Interviewer: How does a binder grip a surface where greasy side chains sit among charges and exposed backbone, so that covering the first risks stranding the others without water or a partner?

Designer: That is the problem at this site on large ribosomal subunit protein uL23 from Bifidobacterium longum. Our binder is a helical minibinder of 81 residues. All the structures and binding outcomes here are computed, not measured.

Interviewer: The target sequence is: MVAIHKPAHDVILKPVVSEKSYAASDRGQYTFVVAPDANKVQIKQAIEEIFKVKVTNVNTLNRAGKKQRTRTGFGQRASQKRAIVTVAEGQTIDIFGN

The binder starts as: SSEIDEEIEMLLENFEKLSSPALVFFLGRIVKYSMPYQKRRTRRLIRRIRRKLEREIAAGSKKAKELYKELMALRERLENQ

This is the structural model for those sequences.
Amino acid sequence: MVAIHKPAHDVILKPVVSEKSYAASDRGQYTFVVAPDANKVQIKQAIEEIFKVKVTNVNTLNRAGKKQRTRTGFGQRASQKRAIVTVAEGQTIDIFGN
Amino acid sequence: SSEIDEEIEMLLENFEKLSSPALVFFLGRIVKYSMPYQKRRTRRLIRRIRRKLEREIAAGSKKAKELYKELMALRERLENQ
């Protein structure tokens, strides 16, 4: 039973763009920033809905917010929840151009 | 609201690395939640995506034609808020 349905735009917030996430895409793994209250089932369902792929695995992790210079000298961004999504063999998500 | 500003900036900063399908999807979230003060930056992002899609359409991409229709719908949605 799905506990609470969230629209896909409320679950998947933005892509993670880095050399590491780009390289992982060659292995069928894709990294996103997700809503802090999203669970693995919601993330799987959202990705399958958006990209029309089969998700075989979801790993989640939290990242501490980065400190940033502000007008008062320092501040800290809110922490992020990230998900690494693995898709079925032979499938891809078209995140990075080419 | 400040989260939407960060999302707009992330797409603009990573524009060349992201695919057109990705840009259009994440733009959809930005349009859905944009506040009035964010409309100018969101229009800028839409124009940049439109130019990218126009080049892809000129290169023969059928997918880009589909994405162009989605982009125009998102622009209309933004302007009717």
């Amino acid at each position: 039973m799905v506990a609470i349905h969230k629209p896909a735009h409320d679950v998947i917030l933005k892509p993670v763009v880095s050399e590491k996430s780009y390289a992982a895409s060659d292995r069928g793994q894709y990294t996103f920033v997700v809503a802090p209250d999203a669970n693995k089932v919601q993330i799987k369902q959202a990705i399958e809905e958006i990209f029309k792929v089969k998700v075989t695995n979801v790993n989640t992790l939290n990242r501490a917010g980065k400190k940033q210079r502000t007008r008062t000298g320092f501040g800290q961004r809110a922490s992020q929840k990230r998900a690494i999504v693995t898709v079925a063999e032979g499938q891809t998500i078209d995140i990075f151009g080419n | 609201s400040s989260e939407i500003d960060e999302e707009i900036e992330m797409l603009l900063e990573n524009f060349e690395k992201l695919s057109s399908p990705a840009l259009v999807f994440f733009l959809g979230r930005i349009v859905k939640y944009s506040m009035p003060y964010q409309k100018r930056r969101t229009r800028r992002l839409i124009r940049r995506i439109r130019r990218k899609l126009e080049r892809e359409i000129a290169a023969g991409s059928k997918k880009a034609k589909e994405l162009y229709k989605e982009l125009m719908a998102l622009r209309e949605r933004l302007e009717n808020q």

Each design mutates the incumbent, the best binder so far. Does K17L+L18K improve complementarity with the target?

Designer: No, predicted binding worsens sharply. Originally, binder K17 ends helix 1 with a backbone hydrogen bond to target G97, and binder L18, in the following loop, rests on target P15 and V17. The variant has no reliable placement. A charge on that nonpolar patch may be costly, but the two mutations cannot be separated here.

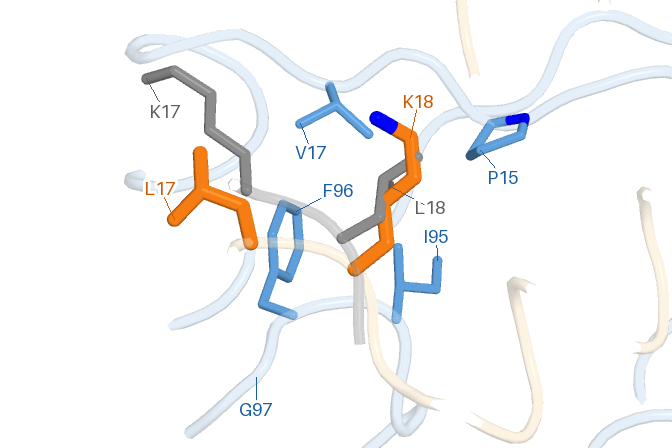
K17L+L18K near target P15, V17 and G97, with old side chains gray, new ones orange and target residues blue. The close-ups each come from a single predicted structure, whose polar contacts are dashed; only those that persist from model to model count as bonds in the text.

Interviewer: Is L18M+K32R worth pursuing?

Designer: No, it is predicted to bind worse. Methionine only grazes the patch that leucine covers. On helix 2, binder R32 gains a salt bridge to target D10 while binder R29 loses its own, suggesting that the arginines compete.

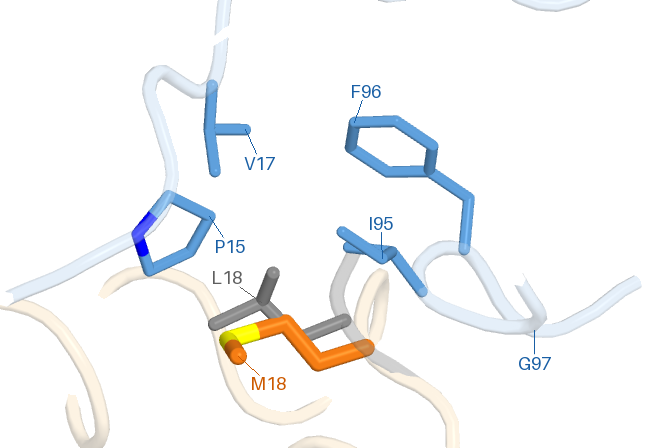
L18M beside target P15, V17, I95 and G97.

Interviewer: Tell me whether M10L affects binding.

Designer: It seems to: predicted binding improves, and this becomes the incumbent. Both side chains lie against target K14 and P15 from helix 1, so the contacts alone don't explain the gain. Leucine may give up less flexibility on settling there.

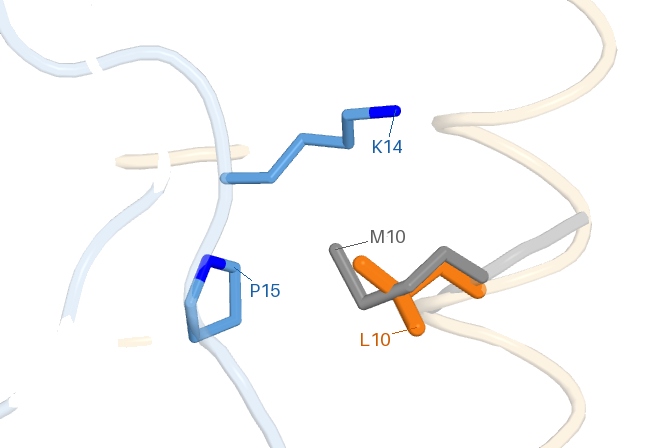
M10L beside target K14 and P15.

Interviewer: Does Y33H make a better fit at the interface?

Designer: No, modelled binding is far worse. Histidine keeps this helix 2 position's hydrogen bond to target D10 and adds contact with target H9. Elsewhere, though, binder L10 leaves target K14 and P15, and binder S19 loses a hydrogen bond to target D94. The shorter side chain may shift the whole binder to reach its partner.

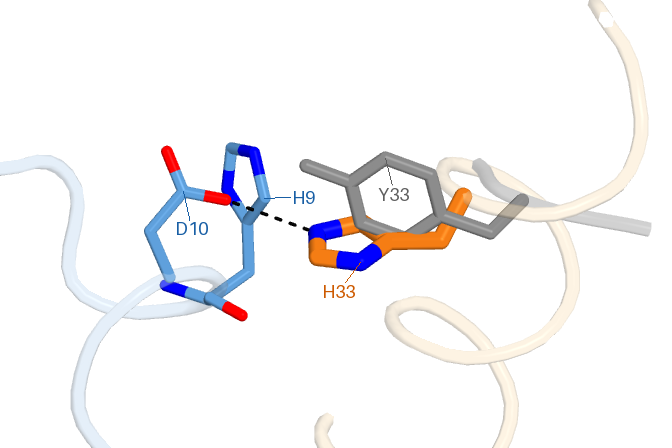
Y33H with target H9 and D10.

Interviewer: Is K32R worth pursuing on its own?

Designer: Not for binding; the prediction is about unchanged, so lysine stays. In this incumbent, binder K32 forms a salt bridge with target D10, whereas arginine merely brushes target H9. That bridge seems dispensable. It also hints that L18M is the harmful half of the earlier pair, although the background differs.

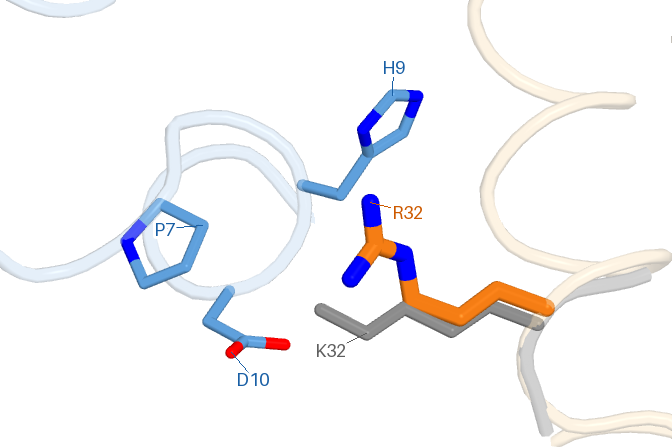
K32R near target P7, H9 and D10.

Interviewer: Does P21F affect how the binder binds?

Designer: It appears to: computed binding improves, and P21F joins M10L in the incumbent. Proline, at the start of helix 2, hardly reaches target D94. Phenylalanine settles against target I50 and F51. Covering that hydrophobic pair plausibly outweighs the packing that binder L18 and F25 give up.

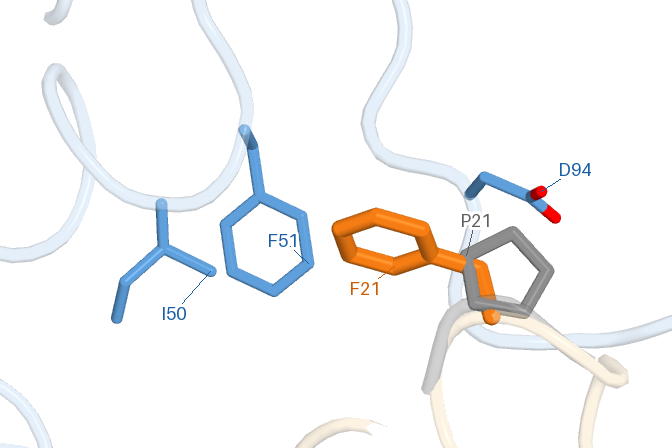
P21F with target I50, F51 and D94.

Interviewer: Does F25L improve complementarity?

Designer: No, predicted binding worsens. Binder F25, a turn further along helix 2, lies against target H9 and I50, and its backbone hydrogen bonds to that histidine. Leucine touches both and also target F51, but the hydrogen bond disappears, as does some packing by binder E7, L18 and S19. The ring may help set how the helix sits.

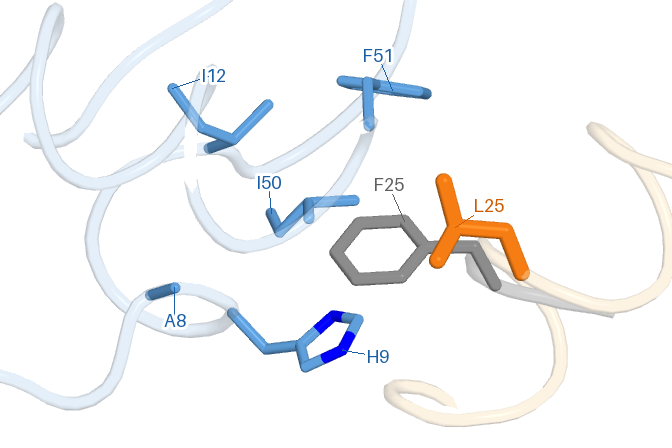
F25L among target H9, I50 and F51.

Interviewer: Is L18F+R29Q a design to pursue?

Designer: No, it is expected to bind far worse. Phenylalanine reaches more of the target, including its I95 and F96. On helix 2, glutamine still hydrogen bonds to the target backbone, but lacks arginine's salt bridge to target D10 and its packing against target L13. Either mutation could be responsible.

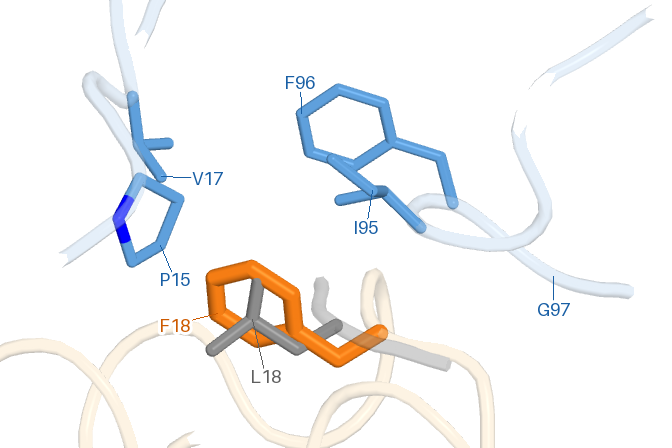
L18F near target P15, V17, I95 and F96.

Interviewer: Tell me whether F25V+R29K changes binding.

Designer: It seems to: modelled binding weakens. Valine contacts target I50 and F51 but lets go of target H9. Lysine retains the packing against target H9 and L13, yet makes neither arginine's hydrogen bond to the target backbone nor its salt bridge. Positive charge alone apparently doesn't reproduce those contacts, though valine may share the blame.

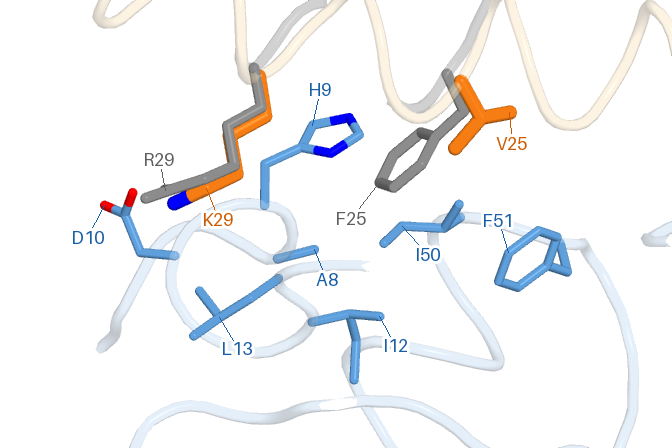
F25V+R29K with target H9, D10, L13, I50 and F51.

Interviewer: Does A22F improve the fit?

Designer: No, predicted binding falls steeply. Alanine, on helix 2, sits against target I95. Phenylalanine also reaches target P15, F32 and F51, among others, but binder L18 and S19 lose contacts, including a hydrogen bond to target D94. The ring probably wedges the neighbouring loop away.

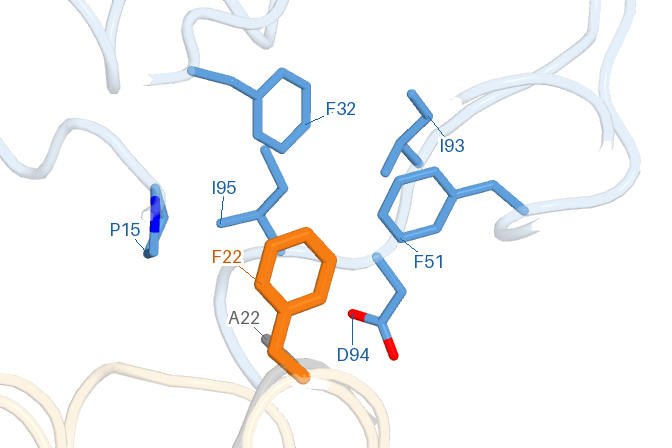
A22F amid target P15, F32, F51, D94 and I95.

Interviewer: Is L10V+R29N worth taking further?

Designer: No, it binds far worse in the prediction. Valine holds on to target P15 but not target K14. Asparagine keeps only the packing against target H9, with none of arginine's polar bonds. Both side chains may simply be too short, and their separate costs are unknown.

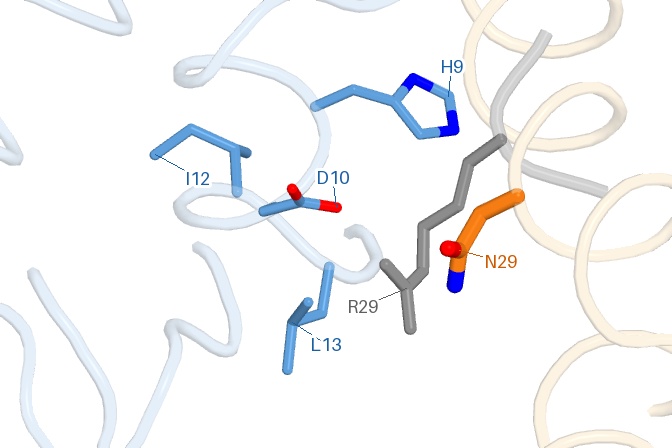
R29N beside target H9, D10, I12 and L13.

Interviewer: Does E7L+K63R have any effect on binding?

Designer: It seems to: predicted binding improves, and the incumbent takes both mutations. On helix 1, leucine leans on target K14 as glutamate does, perhaps suiting the lysine's hydrocarbon stem. On helix 4, binder K63 has no lasting contact, whereas arginine forms a salt bridge with target D94. Binder S19 gives up a hydrogen bond to the backbone of target I95. Neither mutation can take sole credit.

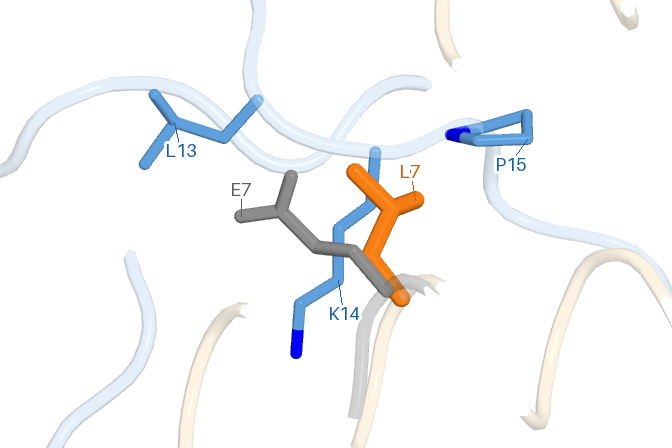
E7L near target L13, K14 and P15.

Interviewer: Does R29F improve complementarity?

Designer: No, computed binding is far worse, with no dependable bound arrangement. Binder R29 hydrogen bonds to the backbone of target H9 and pairs with target D10. Phenylalanine can do neither, and this single mutation suggests that those polar bonds anchor helix 2.

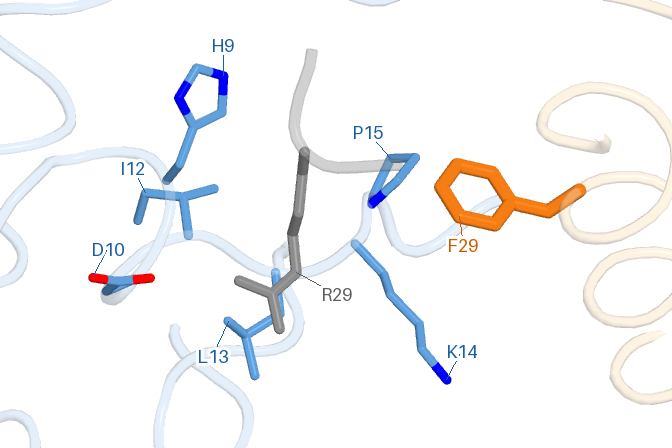
R29F laid onto the earlier design's pose, near target H9, D10 and L13.

Interviewer: Is S19K worth pursuing?

Designer: No, it is predicted to bind much worse. In the binder's loop, serine hydrogen bonds to both the side chain and the backbone of target D94. Lysine trades those bonds for a salt bridge and spreads onto target F96 and G97. Serine's short, directional bonds seem more valuable, perhaps because binder R63 already offers that aspartate a charge.

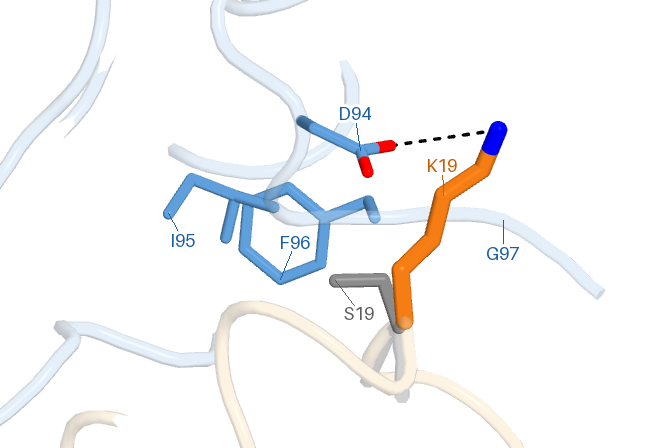
S19K with target D94, I95, F96 and G97.

Interviewer: Tell me whether L18W affects binding.

Designer: It seems to: modelled binding weakens greatly. In this incumbent, leucine rests on target F96. Tryptophan adds target P15, V17 and I95, but binder N14 loses target V17 and binder F26 loses target F32. A new salt bridge from binder E6 to target R77 suggests that the binder shifts. Since no replacement tried here helps, leucine's particular shape may matter.

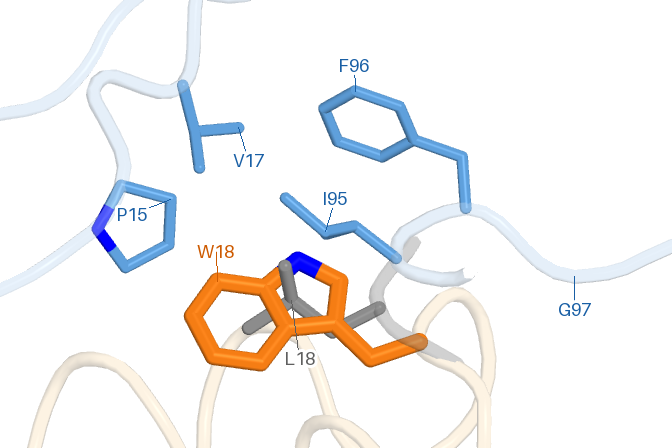
L18W among target P15, V17, I95 and F96.

Interviewer: Does K17V make the interface more complementary?

Designer: No, predicted binding worsens severely, and the binder's placement becomes uncertain. Binder K17 bonds to target G97 through backbone atoms that valine also has, so the contact doesn't explain this. Valine may disturb the end of the helix, although leucine here also appears in a design that fares badly.

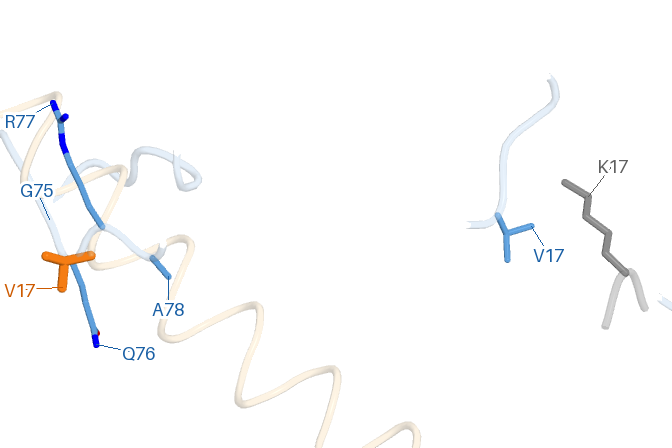
K17V laid onto the earlier design's pose, with target V17, G75, Q76, R77 and A78.

Interviewer: Is F26K a variant to pursue?

Designer: No, it is expected to bind far worse, and no convincing complex emerges. From helix 2, binder F26 nestles among target I12, L13, K14, P15 and F32. Lysine would remove the ring and put a charge into that largely nonpolar hollow.

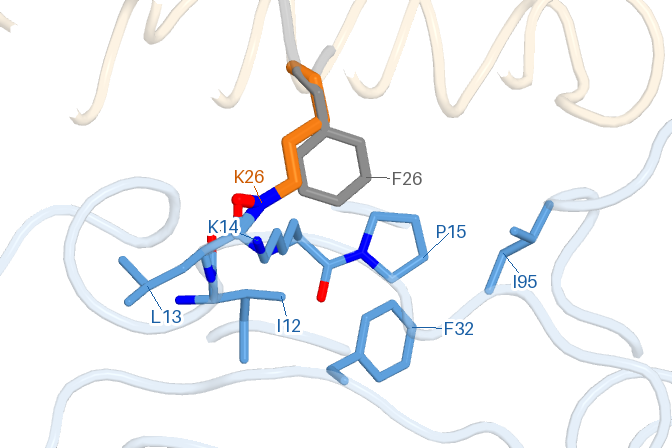
F26K amid target I12, L13, K14, P15 and F32.

Interviewer: Does A22F+R29W alter binding?

Designer: It seems to: computed binding weakens drastically, leaving no trustworthy pose. The design replaces both the small alanine against target I95 and the arginine paired with target D10. A22F is already very damaging in an earlier background, so tryptophan's share is unclear.

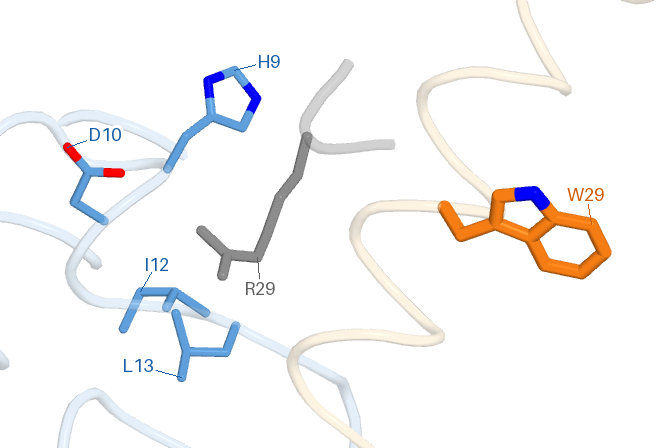
R29W laid onto the earlier design's pose, beside target H9, D10, I12 and L13.

Interviewer: Which design comes out best overall?

Designer: The one carrying E7L+M10L+P21F+K63R. It is predicted to bind far better than the start, and its interface is modelled with confidence. Its sequence is: SSEIDELIELLLENFEKLSSFALVFFLGRIVKYSMPYQKRRTRRLIRRIRRKLEREIAAGSKRAKELYKELMALRERLENQ

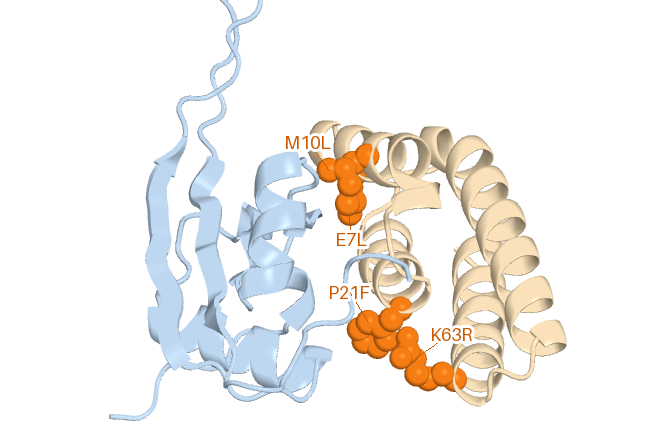
The final complex, with the target pale blue, the binder pale orange and the side chains of E7L+M10L+P21F+K63R as orange spheres.

Interviewer: So what does this target want from a binder?

Designer: The predictions favor a hydrophobic face with carefully matched sizes. On helix 2, that means aromatic rings at binder F21, F25 and F26, covering the target from its I50 and F51 to its P15 and F32, with a small binder A22 against target I95. Leucine suits binder positions 10 and 18.

Around that face, they favor precise polar partners: binder R29 for target H9 and D10, binder Y33 for target D10, and binder S19 for target D94, with lysine kept at binder position 17. Binder L7 and R63 are favored as a pair, while binder position 32 accepts lysine or arginine.

They disfavor charge in the hydrophobic centre, large rings at binder positions 18 and 22, and every design that replaces binder R29. A side chain that touches more of the target can still lower predicted binding, so judge each mutation also by what happens to the contacts elsewhere.